Mutations in a minibinder against an Aquisalimonas acetyltransferase

The starting design is a 91-residue minibinder that sets one strand alongside a strand of its target and lays a helix across the adjoining surface. The target is a predicted GNAT superfamily acetyltransferase from Aquisalimonas. All structures and outcomes here are computed, and none has been tested by experiment.

Target sequence: MSNSDTASIRPALPDDAPRLVALQAAYLLGEGGQGQADSASGFLVSGYDEDRYRHFAAVADHFYVGEEDGRVIAFVLAMNSERIAEATPGHQVNHWLLEQYPRPFTLISQVCVAPEAASGGWGRELYNVVRQLAAGRPQFAAIVLDPPNEPSVRFHERVGFHKAFETVGHDGRPRGIWARDLPGCPQS

Starting design: MRIPIRQLADFAAEIPDDLPPEEKAERIIRYVRENAEPDPAAGGDADRLSIDLPPTDEYAGDPVFQAKFARLFALLQELMRRDPDFAALYR

Co-folded model of the target and the binder:
């Protein structure tokens, strides 16, 4: 007797990359993406190709997939601050954060949940795995502010993040930096 | 194959850290094959491994399990990257 409430989770593999490209495609802004309400990711202003996901599967600090019935239906990608400069050279928001907040920390780059599974709590579970594996590091996520990404904001606040900083991305769009597990200091 | 994450984490915690990765992989693979339940949802791939994660509130506030969980996932990630036989459990 199968239990449909049982989550299955594992590290990502390079061969997951085509499926991860397909998952992110539902959320890319300007690619016909729609119906992103209550999605953990909301929408994405940019994404990665298959080669980048294969690379991350080999080297990223945190790259985990959720499965149902052997099928990948969700993922989270995050990096520890020690790797961010090397892994994302020239990424304006990431490098701004490295200058603004002392290491160590974890930066969550993407979370995507298949639209057919969006109400199943996968974003929360994957973020819980990242939280436990961050080993006491505060966690950050950058969320585009214009256009407003309300589903992503609601999700992050629901799982314990609060807005800590604002900056501007390479595309001129403002970004909010949401954080959780900061060490006892007020942030605003 | 299906195995609860607590059961696998408890076993992995008993694996000495200083063993070579290939020996750690062999122990995990053997344990899973001997102890995991058949997974009727595997769709004909009886060897594919699913690790069942309980609801978060069942292990929140449990630092012993949290440490074992962290150790297990670090080990799984290492083995998936380095051991083709282990990676094959996930296709």
């Amino acid at each position: 007797m199968s239990n449909s409430d049982t989550a299955s989770i594992r590290p990502a593999l390079p061969d997951d990359a085509p499926r991860l490209v397909a998952l992110q495609a539902a959320y890319l802004l300007g690619e016909g993406g729609q119906g992103q309400a209550d999605s953990a990711s909301g929408f994405l202003v940019s994404g990665y190709d298959e080669d980048r996901y294969r690379h991350f599967a080999a080297v990223a600090d945190h790259f985990y997939v959720g499965e149902e019935d052997g099928r990948v239906i969700a993922f989270v990608l995050a990096m520890n601050s020690e790797r961010i400069a090397e892994a994302t050279p020239g990424h304006q928001v990431n490098h701004w954060l490295l200058e603004q907040y002392p290491r160590p920390f974890t930066l969550i780059s993407q979370v995507c949940v298949a639209p057919e599974a969006a109400s199943g709590g996968w974003g929360r579970e994957l973020y819980n795995v990242v939280r436990q594996l961050a080993a006491g590091r505060p966690q950050f996520a950058a969320i585009v502010l214009d256009p407003p990404n309300e589903p992503s904001v609601r999700f992050h606040e629901r799982v314990g993040f609060h807005k800590a900083f604002e900056t501007v991305g390479h595309d001129g769009r403002p970004r909010g930096i949401w954080a959780r597990d900061l060490p006892g200091c007020p942030q605003s | 194959m299906r195995i609860p994450i607590r059961q696998l984490a408890d076993f992995a915690a008993e694996i000495p850290d200083d063993l070579p990765p290939e020996e750690k992989a062999e122990r995990i693979i053997r344990y899973v094959r001997e102890n995991a339940e058949p997974d009727p949802a595997a769709g004909g791939d009886a060897d594919r491994l699913s690790i069942d994660l309980p609801p978060t509130d069942e292990y929140a506030g449990d630092p012993v399990f949290q440490a074992k969980f962290a150790r297990l996932f670090a080990l799984l990630q290492e083995l998936m990257r380095r051991d083709p036989d282990f990676a094959a459990l996930y296709r």

On the binder's second strand, L53 forms a backbone hydrogen bond with target A7 and rests against I9. Along the third helix, F69 and F73 cover a largely hydrophobic patch of target I9, Y64, V129, Q132 and L133, while binder L76, Q77 and M80 gather around target P11. Binder R81 hydrogen-bonds to the backbone of target A57, A58 and A60. From a loop, binder T56 and Y59 reach target E125, N128 and Q132. Each variant is made from, and compared with, the working design, meaning the best so far.

(1) For Q77M, the prediction is that binding is sharply down. Binder Q77 lies against target P11, whereas the methionine variant cannot be placed reliably on the target. Methionine has a similar length but no amide, so the site may need a polar group.

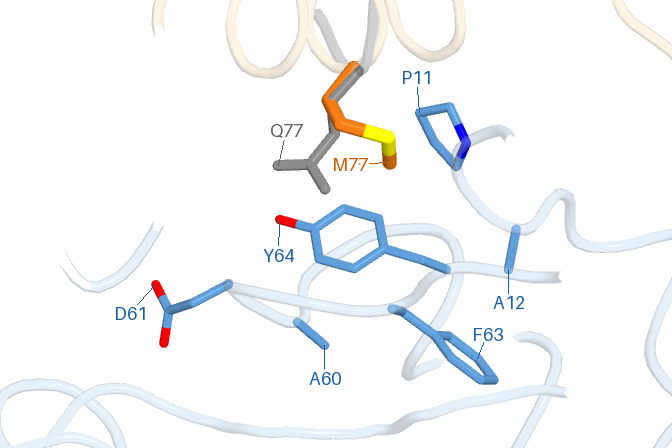
Q77M overlaid on the earlier pose near target P11, D61 and Y64, with the old side chain gray, the new one orange and target residues blue. The close-ups each come from a single predicted structure, whose polar contacts are dashed; the discussion ignores those that don't recur across predictions.

(2) Variant R48G is modelled as a severely compromised binder. Binder R48 sits in a loop and only grazes target G70, yet with glycine there is no dependable binding arrangement. That small contact does not explain the loss, although added loop flexibility or the missing positive charge might.

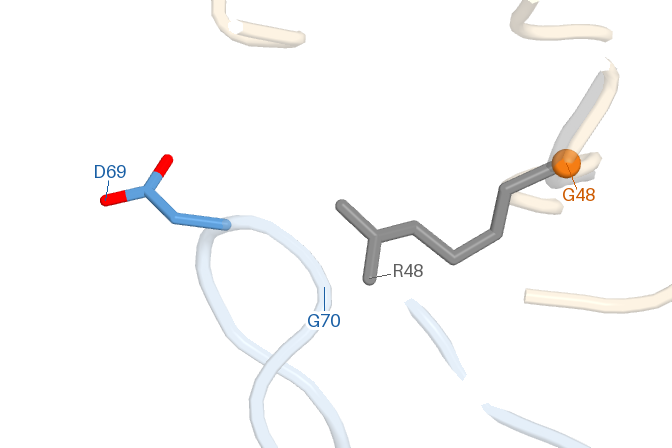
R48G overlaid on the earlier pose, with target D69 and G70.

(3) With S50L, the binder is predicted to bind more readily. Serine at this second-strand position hardly reaches target S8, while leucine packs against both S8 and E67. Binder F73 also gains contact with target P11. The larger side chain probably fills space beside the paired strands, and S50L enters the working design.

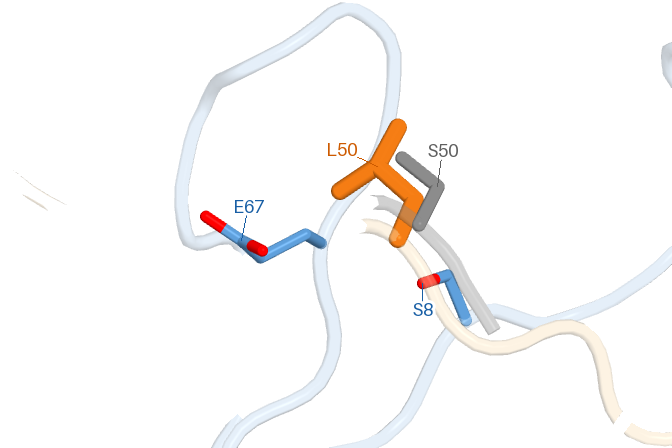
S50L with target S8 and E67.

(4) Judged against the working design, the R81K variant's predicted hold is far looser. Arginine bonds to the backbone of target A57, A58 and A60 at the end of a helix, and the lysine variant finds no well-defined position. Lysine keeps the charge, which suggests that arginine's broad array of hydrogen-bond donors is what matters.

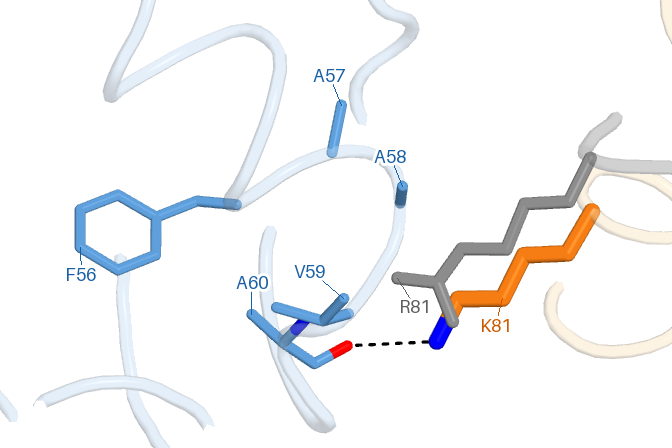
R81K with target F56 through A60.

(5) The computed call for F69Y+R81L is that binding is steeply down. Binder F69 had rested on target V129 and Q132, and R81 had bonded to the target backbone, but the variant's placement is uncertain. Leucine cannot supply those bonds, and tyrosine brings a hydroxyl to a mostly nonpolar patch. Either mutation could be responsible.

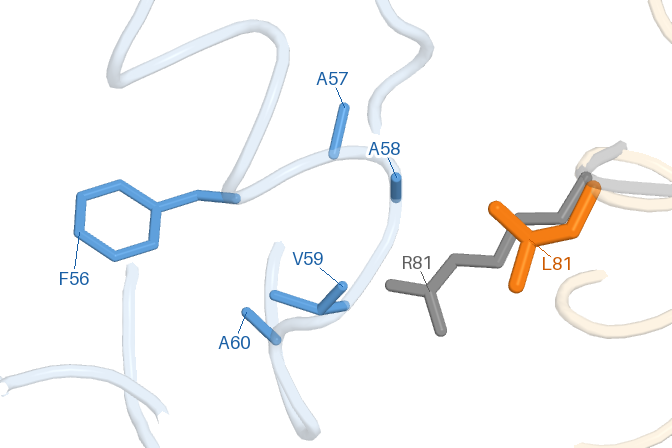
R81L overlaid on the earlier pose, with target F56 through A60.

(6) Variant L50I+Q77F behaves in prediction as a much poorer binder. The contacts of L50 with target S8 and E67, and of Q77 with target P11, give way to an unsettled complex. Isoleucine branches closer to the backbone and phenylalanine replaces an amide with a bulky ring, but their effects cannot be separated.

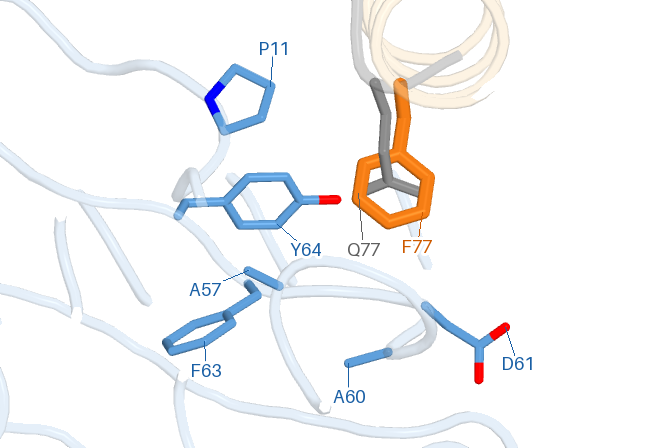
Q77F with target P11, D61, F63 and Y64.

(7) Carrying L53Y, the binder is expected to bind far less readily. Leucine pairs its backbone with target A7 and touches I9, while tyrosine yields no trustworthy placement. A rigid ring may fit poorly where the two strands meet.

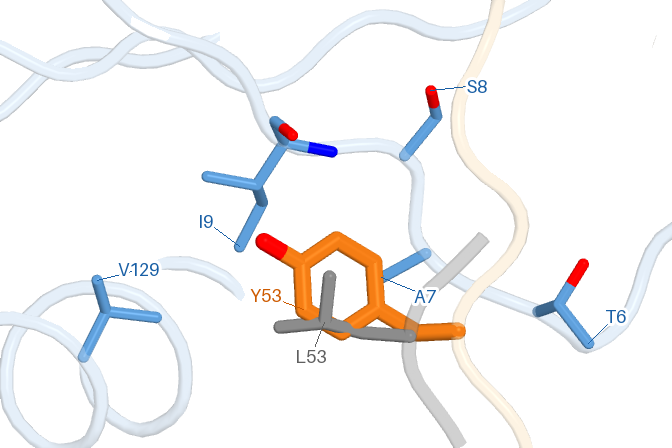
L53Y overlaid on the earlier pose, with target A7, I9 and V129.

(8) Relative to the working design, L50R has a much looser modelled hold. Leucine's packing against target S8 and E67 has no clear replacement, since the variant does not dock convincingly. Although arginine could in principle pair with E67, the position appears to prefer a compact nonpolar side chain.

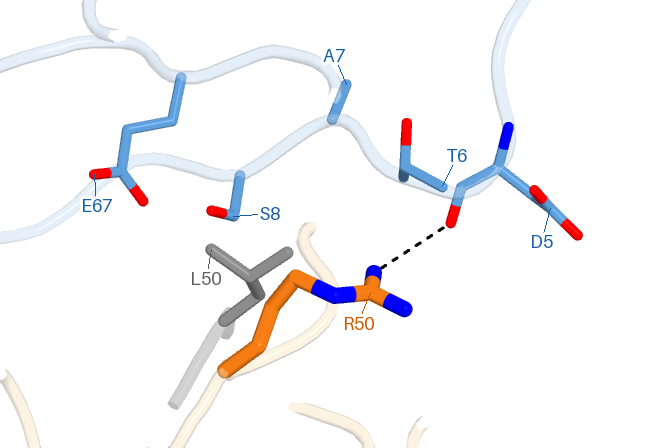
L50R with target D5 through S8 and E67.

(9) For L53K, predicted binding is up. Lysine retains leucine's contact with target I9 and adds packing and a salt bridge with E125, though the backbone bond to A7 is not evident in this comparison. Binder Q77 and R81 gain hydrogen bonds to the backbone of target D61 and F56, respectively, while binder M80 leaves target R10. Lysine plausibly suits the site because its flexible carbon chain covers I9 while its charged tip reaches the acid. The working design becomes S50L+L53K.

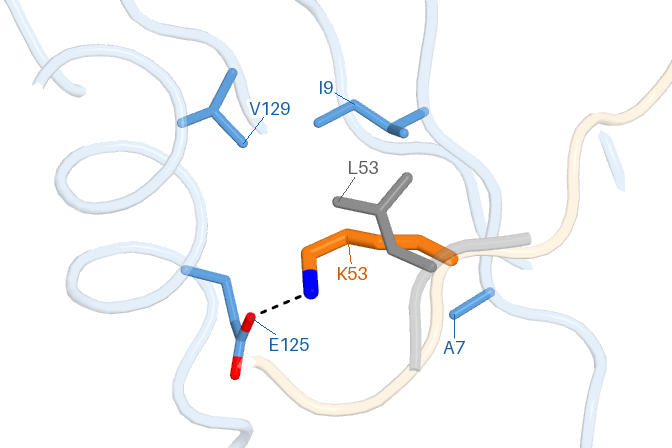
L53K with target A7, I9, E125 and V129.

(10) Variant A60E+Y90F is computed to be a greatly improved binder. Binder position 60, in a loop, has no lasting target contact before or after, and position 90, in the fourth helix, lies on target R10 with either ring. Elsewhere, binder R2 and D52 gain hydrogen bonds to target S8, and L50 registers packing with target E67 again. Packing is lost between R2 and target T6 and between K53 and target E125. The benefit may be indirect, through better seating of the strands, and neither mutation can be credited alone. Both are carried forward.

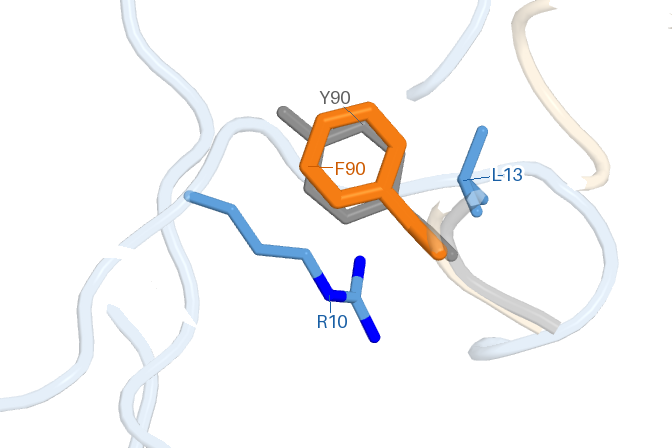
Y90F with target R10 and L13.

(11) With P54M, the binder is predicted to engage less readily. This loop proline skims target D5 and E125, and methionine skims only E125. Binder R2 and A41 gain contacts with target T6 and D69, respectively, but both hydrogen bonds to target S8 disappear, as does L50's contact with target E67. Proline's rigidity may help keep the preceding strand aligned.

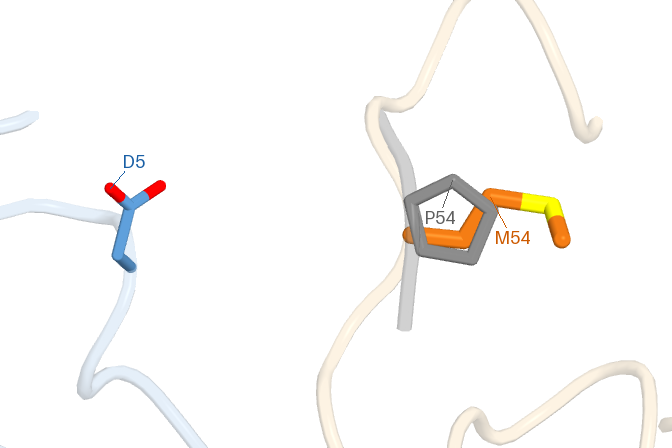
P54M with target D5.

(12) Compared with the working design, the D52F variant's computed grip is far weaker. Aspartate on the second strand hydrogen-bonds to target S8, whereas phenylalanine simply lies over T6 and S8. The bonds from binder R2 to target S8 and from binder R48 to the backbone of target G70 also vanish. Added packing seems a poor substitute for this polar network.

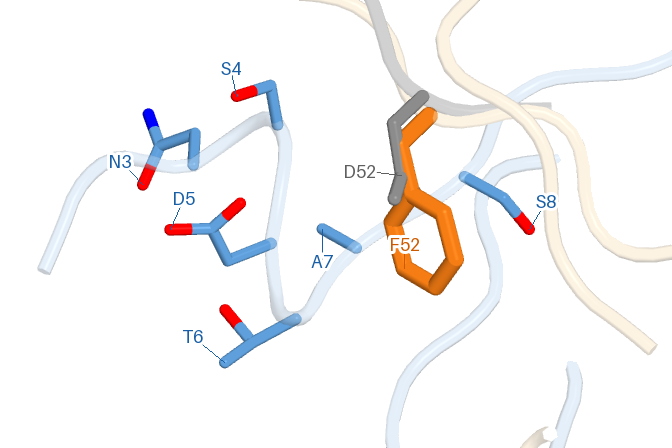
D52F with target N3 through S8.

(13) The call for R91Q is that modelled binding is down. The binder's terminal arginine only brushes target L13 and D15, while glutamine packs against L13 and hydrogen-bonds to D15. However, binder R2 and D52 lose their bonds to target S8, and L50 loses target E67. These losses may outweigh the local gain, though the contacts do not show why they occur.

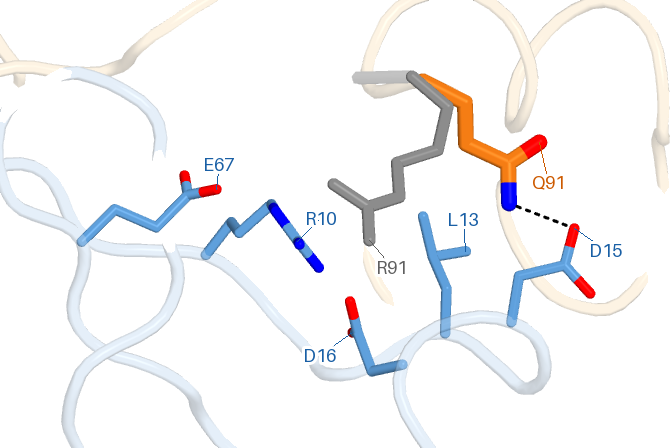
R91Q with target R10, L13, D15 and D16.

(14) Variant K53Y is predicted to be a badly compromised binder. Tyrosine keeps the backbone bond to target A7 and the packing against I9 and V129 that lysine makes in the working design, but loses the salt bridge to E125. Binder I51 gains a backbone hydrogen bond to target S8, while R2 and D52 lose their bonds to it and P55 leaves target D5. Since tyrosine also fares poorly against uncharged leucine, its shape probably matters as well as the lost charge.

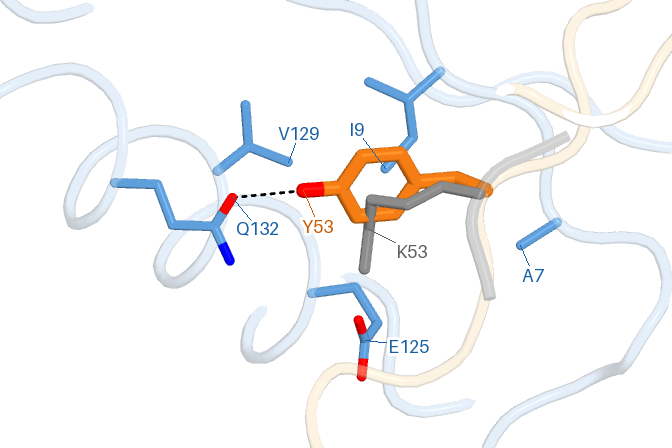
K53Y with target A7, I9, E125 and V129.

(15) With M80F, the binder is expected to bind much less readily. Both side chains reach from the third helix to target P11 and L13, and the only contact lost is between binder F69 and target Q132. This hardly explains so large a drop, though a stiff ring might shift the helix.

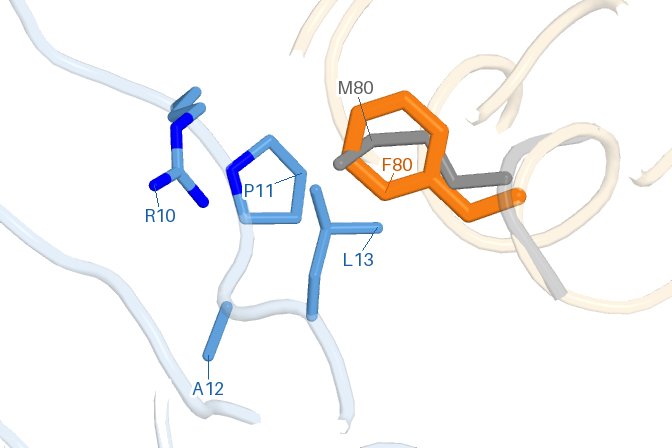
M80F with target R10 through L13.

(16) Set against the working design, R48E+M80I has a far looser predicted hold. Binder R48, despite lying near positively charged target R10, forms a salt bridge with E67 and bonds to the backbone of G70. Glutamate loses both and puts a negative charge beside E67. Binder I80 still touches target P11 and L13. New packing joins R2 to target T6 and K53 to target A7 and W122, but R2 loses its bond to target S8, and L50 loses target S8 and E67. Charge repulsion is a plausible cause, although a contribution from M80I cannot be excluded.

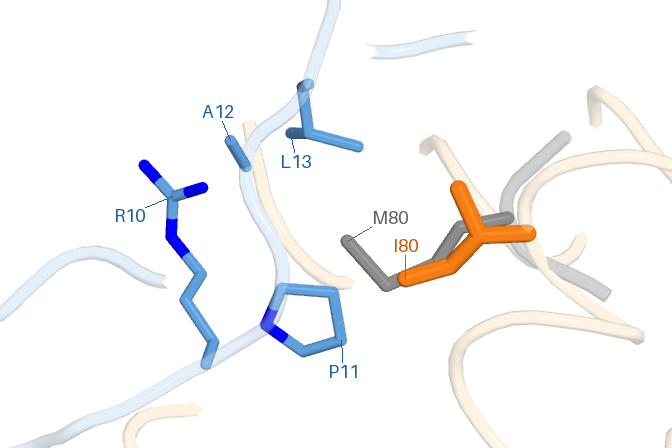
M80I with target R10 through L13.

The best design overall is S50L+L53K+A60E+Y90F, from variant 10. It is predicted to bind far better than the starting design, and its interface is modelled with confidence.

Final design: MRIPIRQLADFAAEIPDDLPPEEKAERIIRYVRENAEPDPAAGGDADRLLIDKPPTDEYEGDPVFQAKFARLFALLQELMRRDPDFAALFR

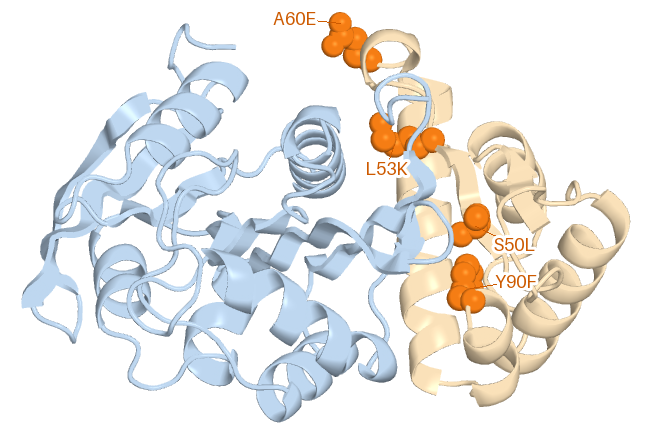
The final complex, with the target pale blue, the binder pale orange and the side chains that differ from the start as orange spheres.

The predictions favor a binder that pairs a strand with target A7 through I9, here using the backbones of I51 and K53. Along that strand they favor leucine at 50 against target S8 and E67, a small hydrogen-bonding residue at 52, and a flexible, positive side chain at 53 that spans target I9 and E125. Arginine at 48 and proline at 54 appear to support the strand, while binder R2, T56 and Y59 add hydrogen bonds nearby.

On the helical side, the favored design keeps phenylalanines at 69 and 73 over the hydrophobic patch, leucine at 76, glutamine at 77 and methionine at 80 around target P11, and arginine at 81 against the target backbone. Glutamate at 60 and phenylalanine at 90 are supported only as a pair. The predictions argue against aromatic rings at binder positions 52, 53 and 80, arginine at 50, and replacement of R48, Q77 or R81. They also discourage new contacts that come at the expense of the hydrogen bonds from binder R2 and D52 to target S8.